# Substitutions in an antibody Fv against Tpau_2998

The target is protein Tpau_2998 from Tsukamurella paurometabola: MQPVESSAIEAAGYDPAEQILALRFTGGATYLYYEVPPEVFDDLLAAESTGRFVNGIVKPRFRAVAL

The starting Fv, with heavy and light chains each numbered sequentially: VH: QVQLVQSGAEVKKPGASVKVSCKASGYTEDVRSMNWMRQAPGQGLEWMGWINLDSSYSKYADKFQGRVTFTLDTSISTAYMELSRLRSDDTAVYYCARDRGEEGIDLAYWGQGTLVTVSS VL: DVVMTQSPLSLPVTLGQPASISCRSSQSLLNLFGATFLHWYLQKPGQSPQLLIYKVSNRFSGVPDRFSGSGSGTDFTLKISRVEAEDVGVYYCMQLLRGSITFGQGTKLEIK

Co-folded model of the target and the binder:
Amino acid sequence: MQPVESSAIEAAGYDPAEQILALRFTGGATYLYYEVPPEVFDDLLAAESTGRFVNGIVKPRFRAVAL
Amino acid sequence: QVQLVQSGAEVKKPGASVKVSCKASGYTEDVRSMNWMRQAPGQGLEWMGWINLDSSYSKYADKFQGRVTFTLDTSISTAYMELSRLRSDDTAVYYCARDRGEEGIDLAYWGQGTLVTVSS
Amino acid sequence: DVVMTQSPLSLPVTLGQPASISCRSSQSLLNLFGATFLHWYLQKPGQSPQLLIYKVSNRFSGVPDRFSGSGSGTDFTLKISRVEAEDVGVYYCMQLLRGSITFGQGTKLEIK
Repeated sequence: MQPVESSAIEAAGYDPAEQILALRFTGGATYLYYEVPPEVFDDLLAAESTGRFVNGIVKPRFRAVAL
Repeated sequence: QVQLVQSGAEVKKPGASVKVSCKASGYTEDVRSMNWMRQAPGQGLEWMGWINLDSSYSKYADKFQGRVTFTLDTSISTAYMELSRLRSDDTAVYYCARDRGEEGIDLAYWGQGTLVTVSS
Repeated sequence: DVVMTQSPLSLPVTLGQPASISCRSSQSLLNLFGATFLHWYLQKPGQSPQLLIYKVSNRFSGVPDRFSGSGSGTDFTLKISRVEAEDVGVYYCMQLLRGSITFGQGTKLEIK
């Protein structure tokens, strides 16, 4: 997990072997997203707005499980 | 409490299609997916795929890719599974199920099952 | 695809005695974030499956404490400390590693 510059997301992590993206949201909840290509994680880290990227790209496409 | 009520039993001929409904009550904002499973008589459980309840994005298990379609009607809180070009080995009880939306709990709530019989 | 193998497939048990069911995955269910999504279900005769244990060892709401789960990596076990008549049915393990769900073959528990 590494910190991110976002008011909605505190940290992001990525497991490249399993292709799992982890997002910790403001308020402490963490979600795992499955089958996330590594380029999506790279794009998340480079996004102008991490929060908008998550809501527009990640949440609609990838299965999530709350930790 | 979340309840999932499925449509009634169906009898179909080979080559036909079937559409099973799954109506949810007690919906919460934390629910993210609906999963579909089937169970042939005397056999184990088989996952068919899932649908994102917010975006309608669907993923199908490889075995069913090209024959199954998942859809939603959010106005009546109902998910659908349609299986086409039915064969006799598609005879099974079909289930919808979804997670609790928290604590990593998956498939906590199941419908009662829908028997689909495919016979000539 | 991850293959889940249960043992035994048939489990006759004397009422009041312990029972143990094994589930083995073809690949490790570990990930870097520390959660293992391995769940156990019971399907009683004529009923839909019901969740018993989630994430290896956590009992779902309303599940008696005679049910316990353990394991890690590829090897997982469901235990019933004292089998009761209401425990009859088919037990399934289930995994979620890469967004696809796989069930074990099922273990039929019956009172002998």

All structures and effects described here come from computation, not from experiment.

1. The first round puts glutamine in place of light Ile101, a CDR-L3 residue that only grazes target Arg63. Provided this glutamine is present, the binder's hold on the target is predicted to tighten, and the design becomes the reference. Gln101 hydrogen-bonds to Arg63, which also gains a salt bridge from heavy Asp99. A polar amide probably suits this charged neighbour better than a hydrocarbon does.

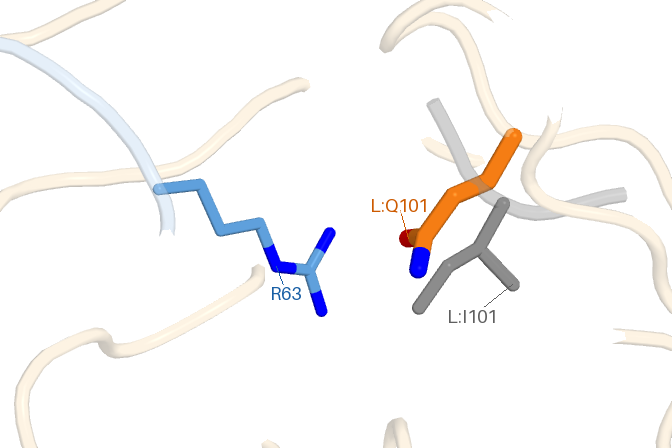
Glutamine (orange) in place of light Ile101 (gray), beside target Arg63 (blue). The close-ups each come from a single predicted structure, whose polar contacts are dashed; a bond that most other predictions lack is treated as absent in the text.

2. Isoleucine replaces both heavy Ser55, which rests on target Pro60 and hydrogen-bonds to its backbone, and heavy Gly101, which pairs backbone to backbone with target Ala66. With these substitutions, the modelled binder appears to bind less tightly. Heavy Ile101 keeps its backbone bond and adds contact with target Tyr31, Ala64 and Val65, but hydrogen bonds from heavy position 55, heavy Asn52 and light Gln101 disappear. The polar losses may outweigh the added packing, though neither substitution is isolated.

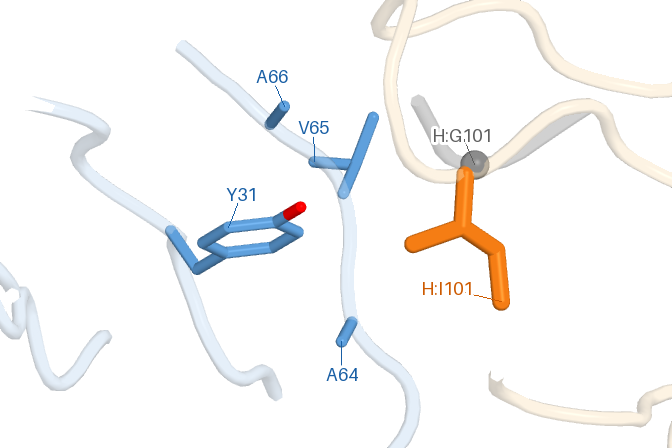
Isoleucine in place of heavy Gly101, with target Tyr31, Ala64, Val65 and Ala66.

3. The light chain takes histidine in place of Asn31, lysine in place of Leu97 and proline in place of Ser100. The old residues touch target Ile20, Glu18 and, faintly, Glu35, respectively. Following these substitutions, predicted binding is essentially unaltered, and the reference stays. His31 and Pro100 repeat the old contacts, while Lys97 adds a salt bridge to Glu18 without evident net benefit.

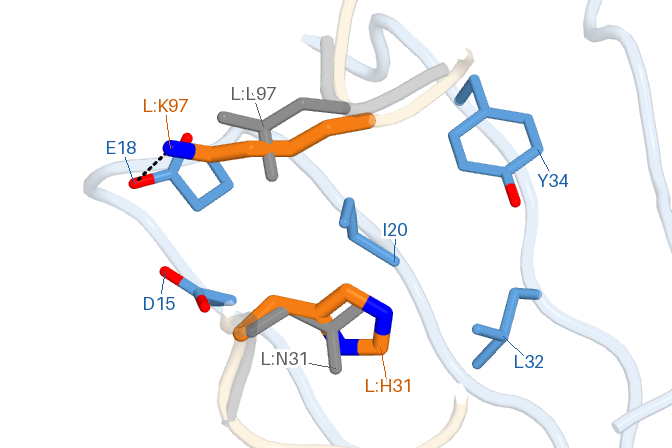
Histidine and lysine in place of light Asn31 and Leu97, with target Asp15, Glu18, Ile20, Leu32 and Tyr34.

4. This round tries lysine alone in place of light Leu97, which lies against target Glu18. With the lysine present, the hold is expected to loosen slightly. A salt bridge to Glu18 replaces the packing, while heavy Asp106 loses its bridge to target Arg63, and heavy Trp50 and Tyr57 lose contact with target Phe62 and Arg61. The new charge pair seems not quite to repay these losses.

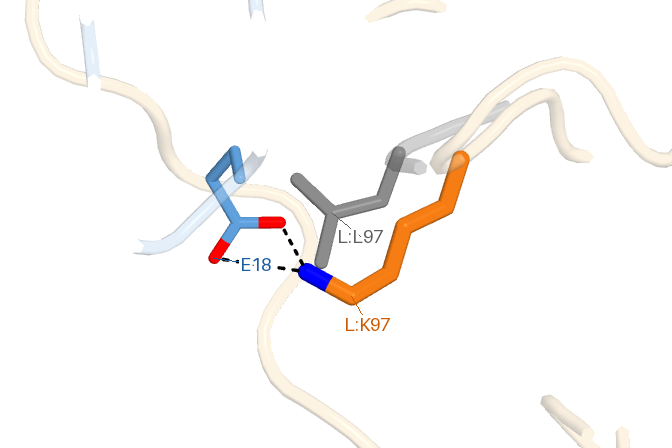
Lysine in place of light Leu97, with target Glu18.

5. Methionine replaces both light Phe33 and light Arg98. The phenylalanine, in CDR-L1, nestles among target Gly13, Tyr14, Asp15, Ile20, Ala22 and Leu32, and the arginine forms a salt bridge with target Glu18. With both methionines, the binder is computed to bind less tightly. Met33 keeps Ala22 but otherwise shifts to target Met1 and Leu67, and Met98 touches Glu18 without pairing charges. Either change could be responsible.

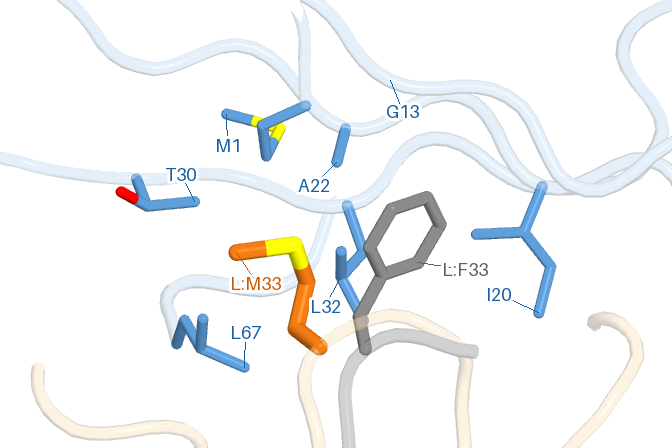
Methionine in place of light Phe33, with target Met1, Gly13, Ile20, Ala22, Leu32 and Leu67.

6. Isoleucine goes in place of light Phe33, the ring covering the target strands around Ile20 and Ala22. Following this single substitution, predicted binding is greatly reduced. No reliable bound arrangement emerges, so new contacts cannot be assigned. Together with the methionine result, this suggests that the patch needs a broad, flat ring and that hydrophobicity alone is insufficient.

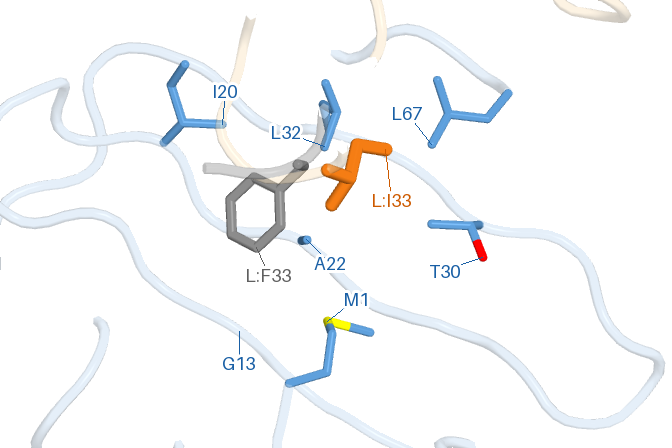
Isoleucine in place of light Phe33, with target Met1, Gly13, Ile20, Ala22, Leu32 and Leu67.

7. The heavy chain takes methionine in place of Ser55, the partner of the target's Pro60 backbone, and glutamate in place of Asp99, which pairs with target Arg63. Provided both are present, the hold is predicted to loosen sharply. The complex is too uncertain for its contacts to be read. Longer side chains may fit poorly where short polar ones sit, but the two effects cannot be separated.

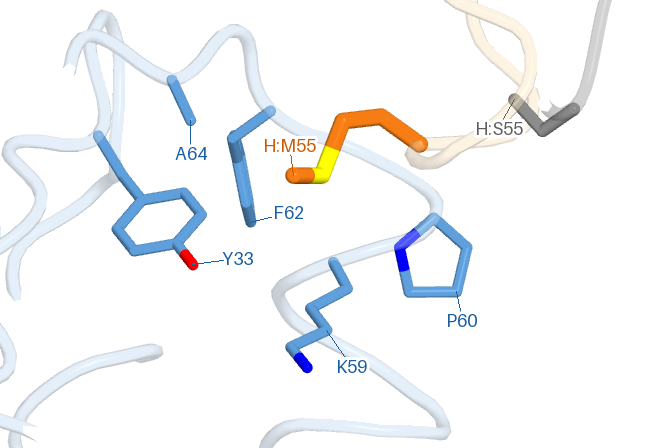
Methionine in place of heavy Ser55, with the old binder laid onto the new pose near target Tyr33, Lys59, Pro60, Phe62 and Ala64.

8. Tryptophan replaces heavy Arg32, which sits near the like charge of target Lys59. Isoleucine replaces heavy Ser55 at target Pro60, and valine replaces light Phe37, which lies on target Leu32 and Val65. With all three, the modelled binder appears to bind less tightly. Trp32 reaches target Tyr31 and Ala64, but the smaller Val37 retains only Val65, and hydrogen bonds from heavy positions 52 and 55 and light Gln101 are lost. Removal of Ser55 is a recurring suspect, though never tested alone.

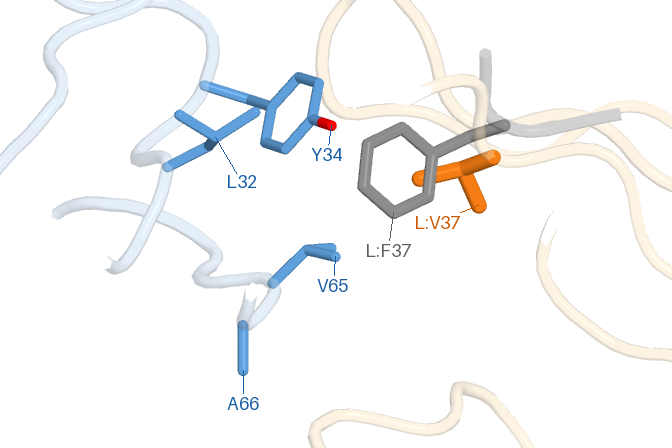
Valine in place of light Phe37, with target Leu32, Tyr34, Val65 and Ala66.

9. Tyrosine goes in place of light Arg98, the salt-bridge partner of target Glu18. Following this substitution, computed binding is reduced. Tyr98 hydrogen-bonds to Glu18 and reaches target Ile20, but heavy Trp50, Asn52 and Asp106 lose their respective contacts with target Phe62, Lys59 and Arg63. The bulky ring may shift the binder at the heavy chain's expense.

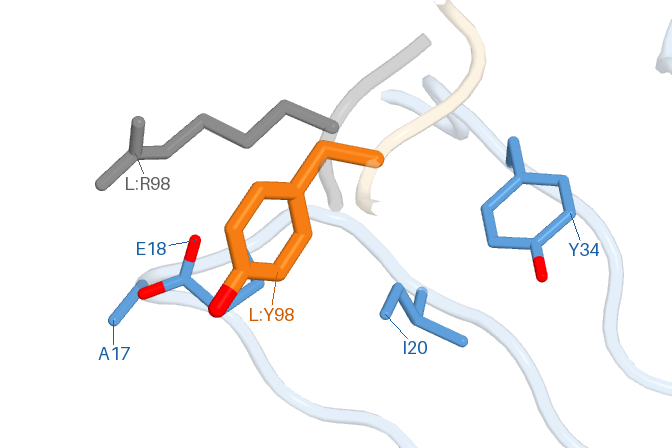
Tyrosine in place of light Arg98, with target Ala17, Glu18, Ile20 and Tyr34.

10. Alanine replaces heavy Ser58, which has no steady target contact. Proline replaces heavy Gly101, backbone-bonded to target Ala66, and threonine replaces light Arg98, paired with target Glu18. Provided all three are present, the hold is expected to tighten, and this design becomes the reference. Ala58 makes no lasting contact, Pro101 keeps the backbone bond, and Thr98 rests on Glu18 without a salt bridge. The contacts do not explain the gain. Proline might stiffen CDR-H3 in a useful shape, but no substitution can be credited individually.

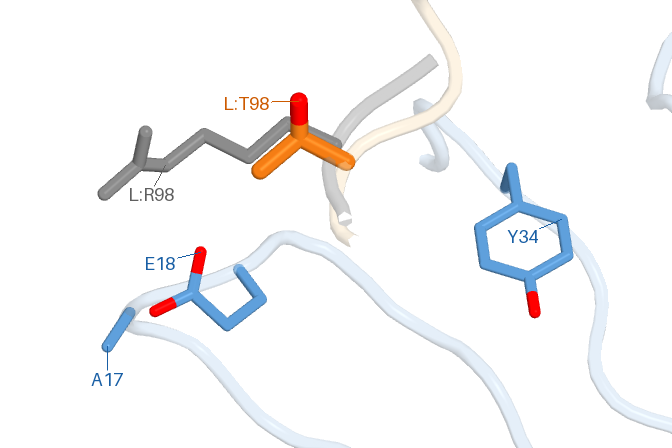
Threonine in place of light Arg98, with target Ala17, Glu18 and Tyr34.

11. CDR-H1 takes phenylalanine in place of heavy Glu29 and tyrosine in place of heavy Ser33, neither of which consistently touches the target. With this pair, the binder is predicted to bind slightly more tightly, and the design becomes the reference. Phe29 finds no steady partner, whereas Tyr33 lies against target Arg63 and Ala64 and hydrogen-bonds to the Ala64 backbone. Light Gln101 loses its bond to Arg63, perhaps offsetting part of the gain, which cannot be assigned to either substitution alone.

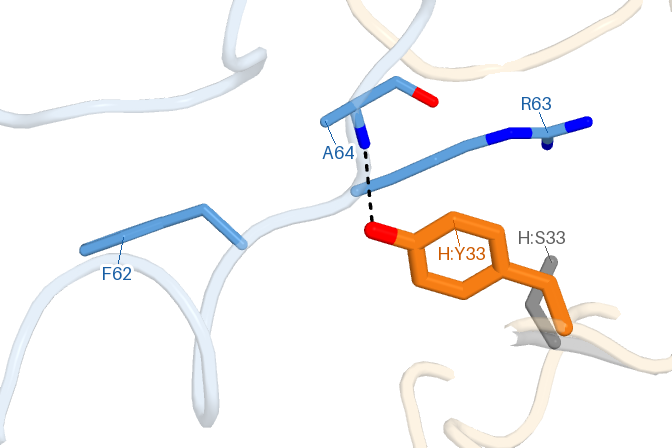
Tyrosine in place of heavy Ser33, with target Phe62, Arg63 and Ala64.

12. Serine goes in place of heavy Glu103, a CDR-H3 residue with no regular partner on the target. Following this substitution, modelled binding is about the same, and the reference stays. Ser103 is similarly unengaged, which probably explains why removing the charge matters little.

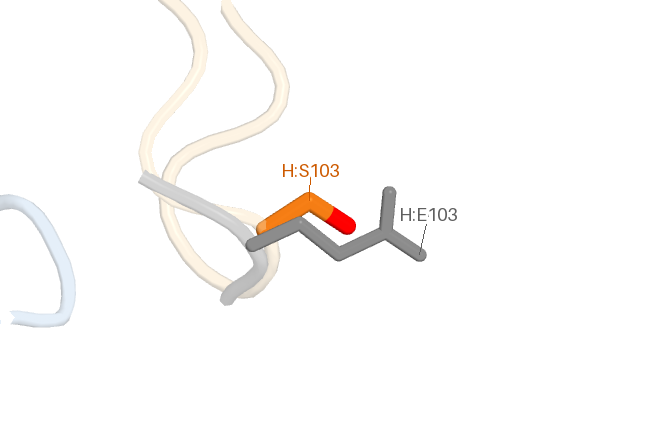
Serine in place of heavy Glu103, with no target residue close enough to draw.

13. Arginine replaces light Leu32, which touches target Asp15 and bonds to it through its own backbone, and lysine replaces light Leu97 beside target Glu18. With both present, the predicted grip holds about level, and the reference is kept. Arg32 stays against Asp15 without the hydrogen bond, Lys97 forms a salt bridge with Glu18, and light Thr98 leaves that glutamate. Gains and losses plausibly cancel.

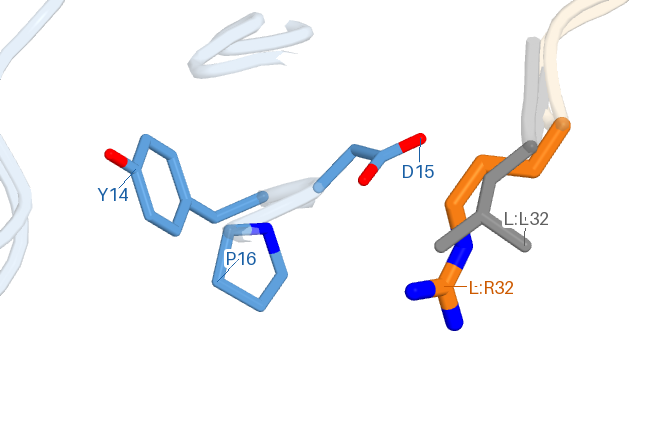
Arginine in place of light Leu32, with target Tyr14, Asp15 and Pro16.

14. This round combines serine in place of the unengaged heavy Glu103 with arginine in place of light Leu32, the partner of target Asp15. With these two, the modelled binder appears to bind less tightly. Ser103 grazes target Ala66, and Arg32 bonds to the backbone of target Tyr14 instead of to Asp15. Heavy Asn35, Trp50 and Pro101 lose their respective links to target Arg63, Phe62 and Ala66, which new light-chain hydrogen bonds apparently fail to offset. Substitutions tolerated in other settings need not be tolerated together.

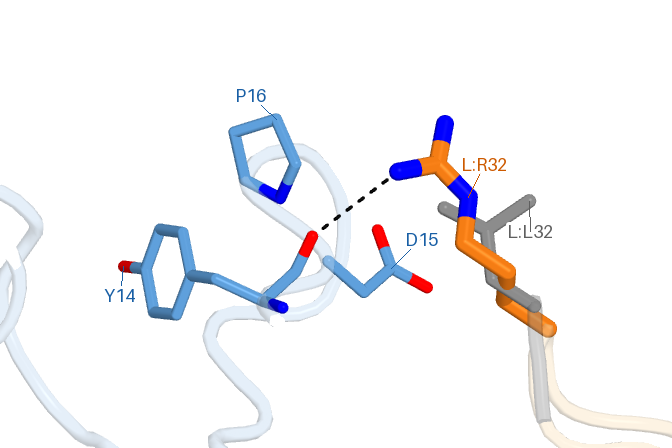
Arginine in place of light Leu32, near target Tyr14, Asp15 and Pro16.

15. Serine replaces both heavy Glu103, which lacks a steady contact, and heavy Ile105, which brushes target Val65. Following these substitutions, predicted binding is essentially unaltered, and neither is carried forward. Ser105 settles against Val65, and Ser103 takes over the backbone bond to target Ala66 from heavy Pro101. CDR-H3 seems to trade contacts without net gain.

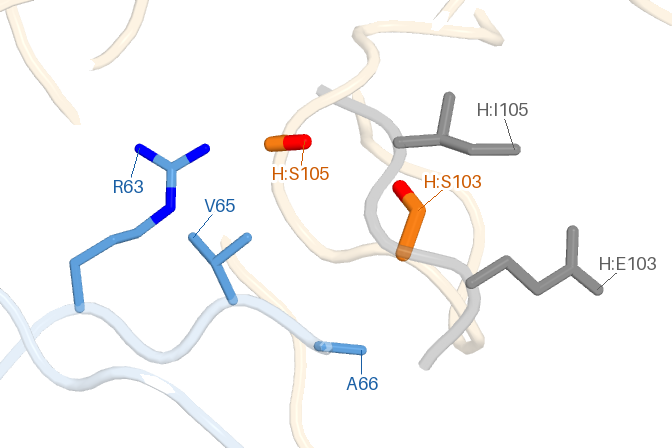
Serines in place of heavy Ile105 and Glu103, with target Arg63, Val65 and Ala66.

The best design overall is the reference from round 11: VH: QVQLVQSGAEVKKPGASVKVSCKASGYTFDVRYMNWMRQAPGQGLEWMGWINLDSSYAKYADKFQGRVTFTLDTSISTAYMELSRLRSDDTAVYYCARDRPEEGIDLAYWGQGTLVTVSS VL: DVVMTQSPLSLPVTLGQPASISCRSSQSLLNLFGATFLHWYLQKPGQSPQLLIYKVSNRFSGVPDRFSGSGSGTDFTLKISRVEAEDVGVYYCMQLLTGSQTFGQGTKLEIK

It carries heavy Phe29, Tyr33, Ala58 and Pro101 with light Thr98 and Gln101. Its predicted binding is far better than that of the starting design, and its modelled interface is moderately confident.

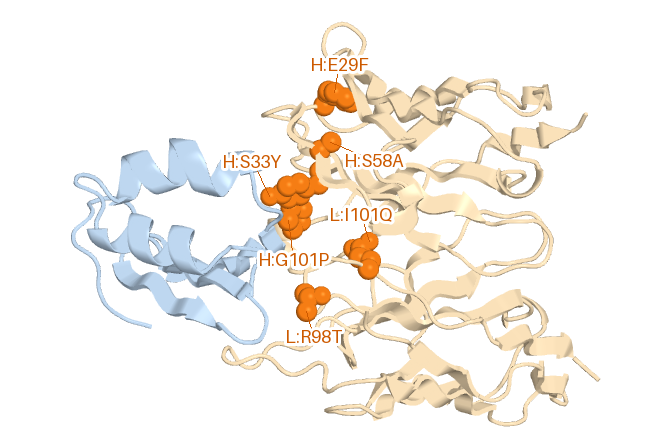
The final complex, with the target pale blue, the binder pale orange and side chains that differ from the start as orange spheres.

The predictions favor a polar, acidic setting for target Arg63, supplied by heavy Asn35, Asp99 and Asp106 and flanked by the rings of heavy Trp50 and Tyr33. Nearby, glutamine is preferred to isoleucine at light position 101. They also favor keeping hydrogen bonds to the target backbone, from short, polar heavy Asn52 and Ser55 to target Lys59 and Pro60, and from the CDR-H3 backbone to target Ala66, with proline acceptable at heavy position 101.

On the light chain, the clearest predicted need is phenylalanine at position 33, over target Ile20 and Ala22. Light Phe37, on target Leu32 and Val65, and the backbone bond from light Leu32 to target Asp15 seem worth keeping on weaker evidence. Target Glu18 appears to need no salt bridge, since light Leu97 and Thr98 suffice. The predictions discourage aliphatic replacements for light Phe33, tyrosine at light position 98 and, less certainly, larger hydrophobic residues at heavy position 55. More generally, they disfavor local contacts won at the cost of the heavy chain's network around target Arg63.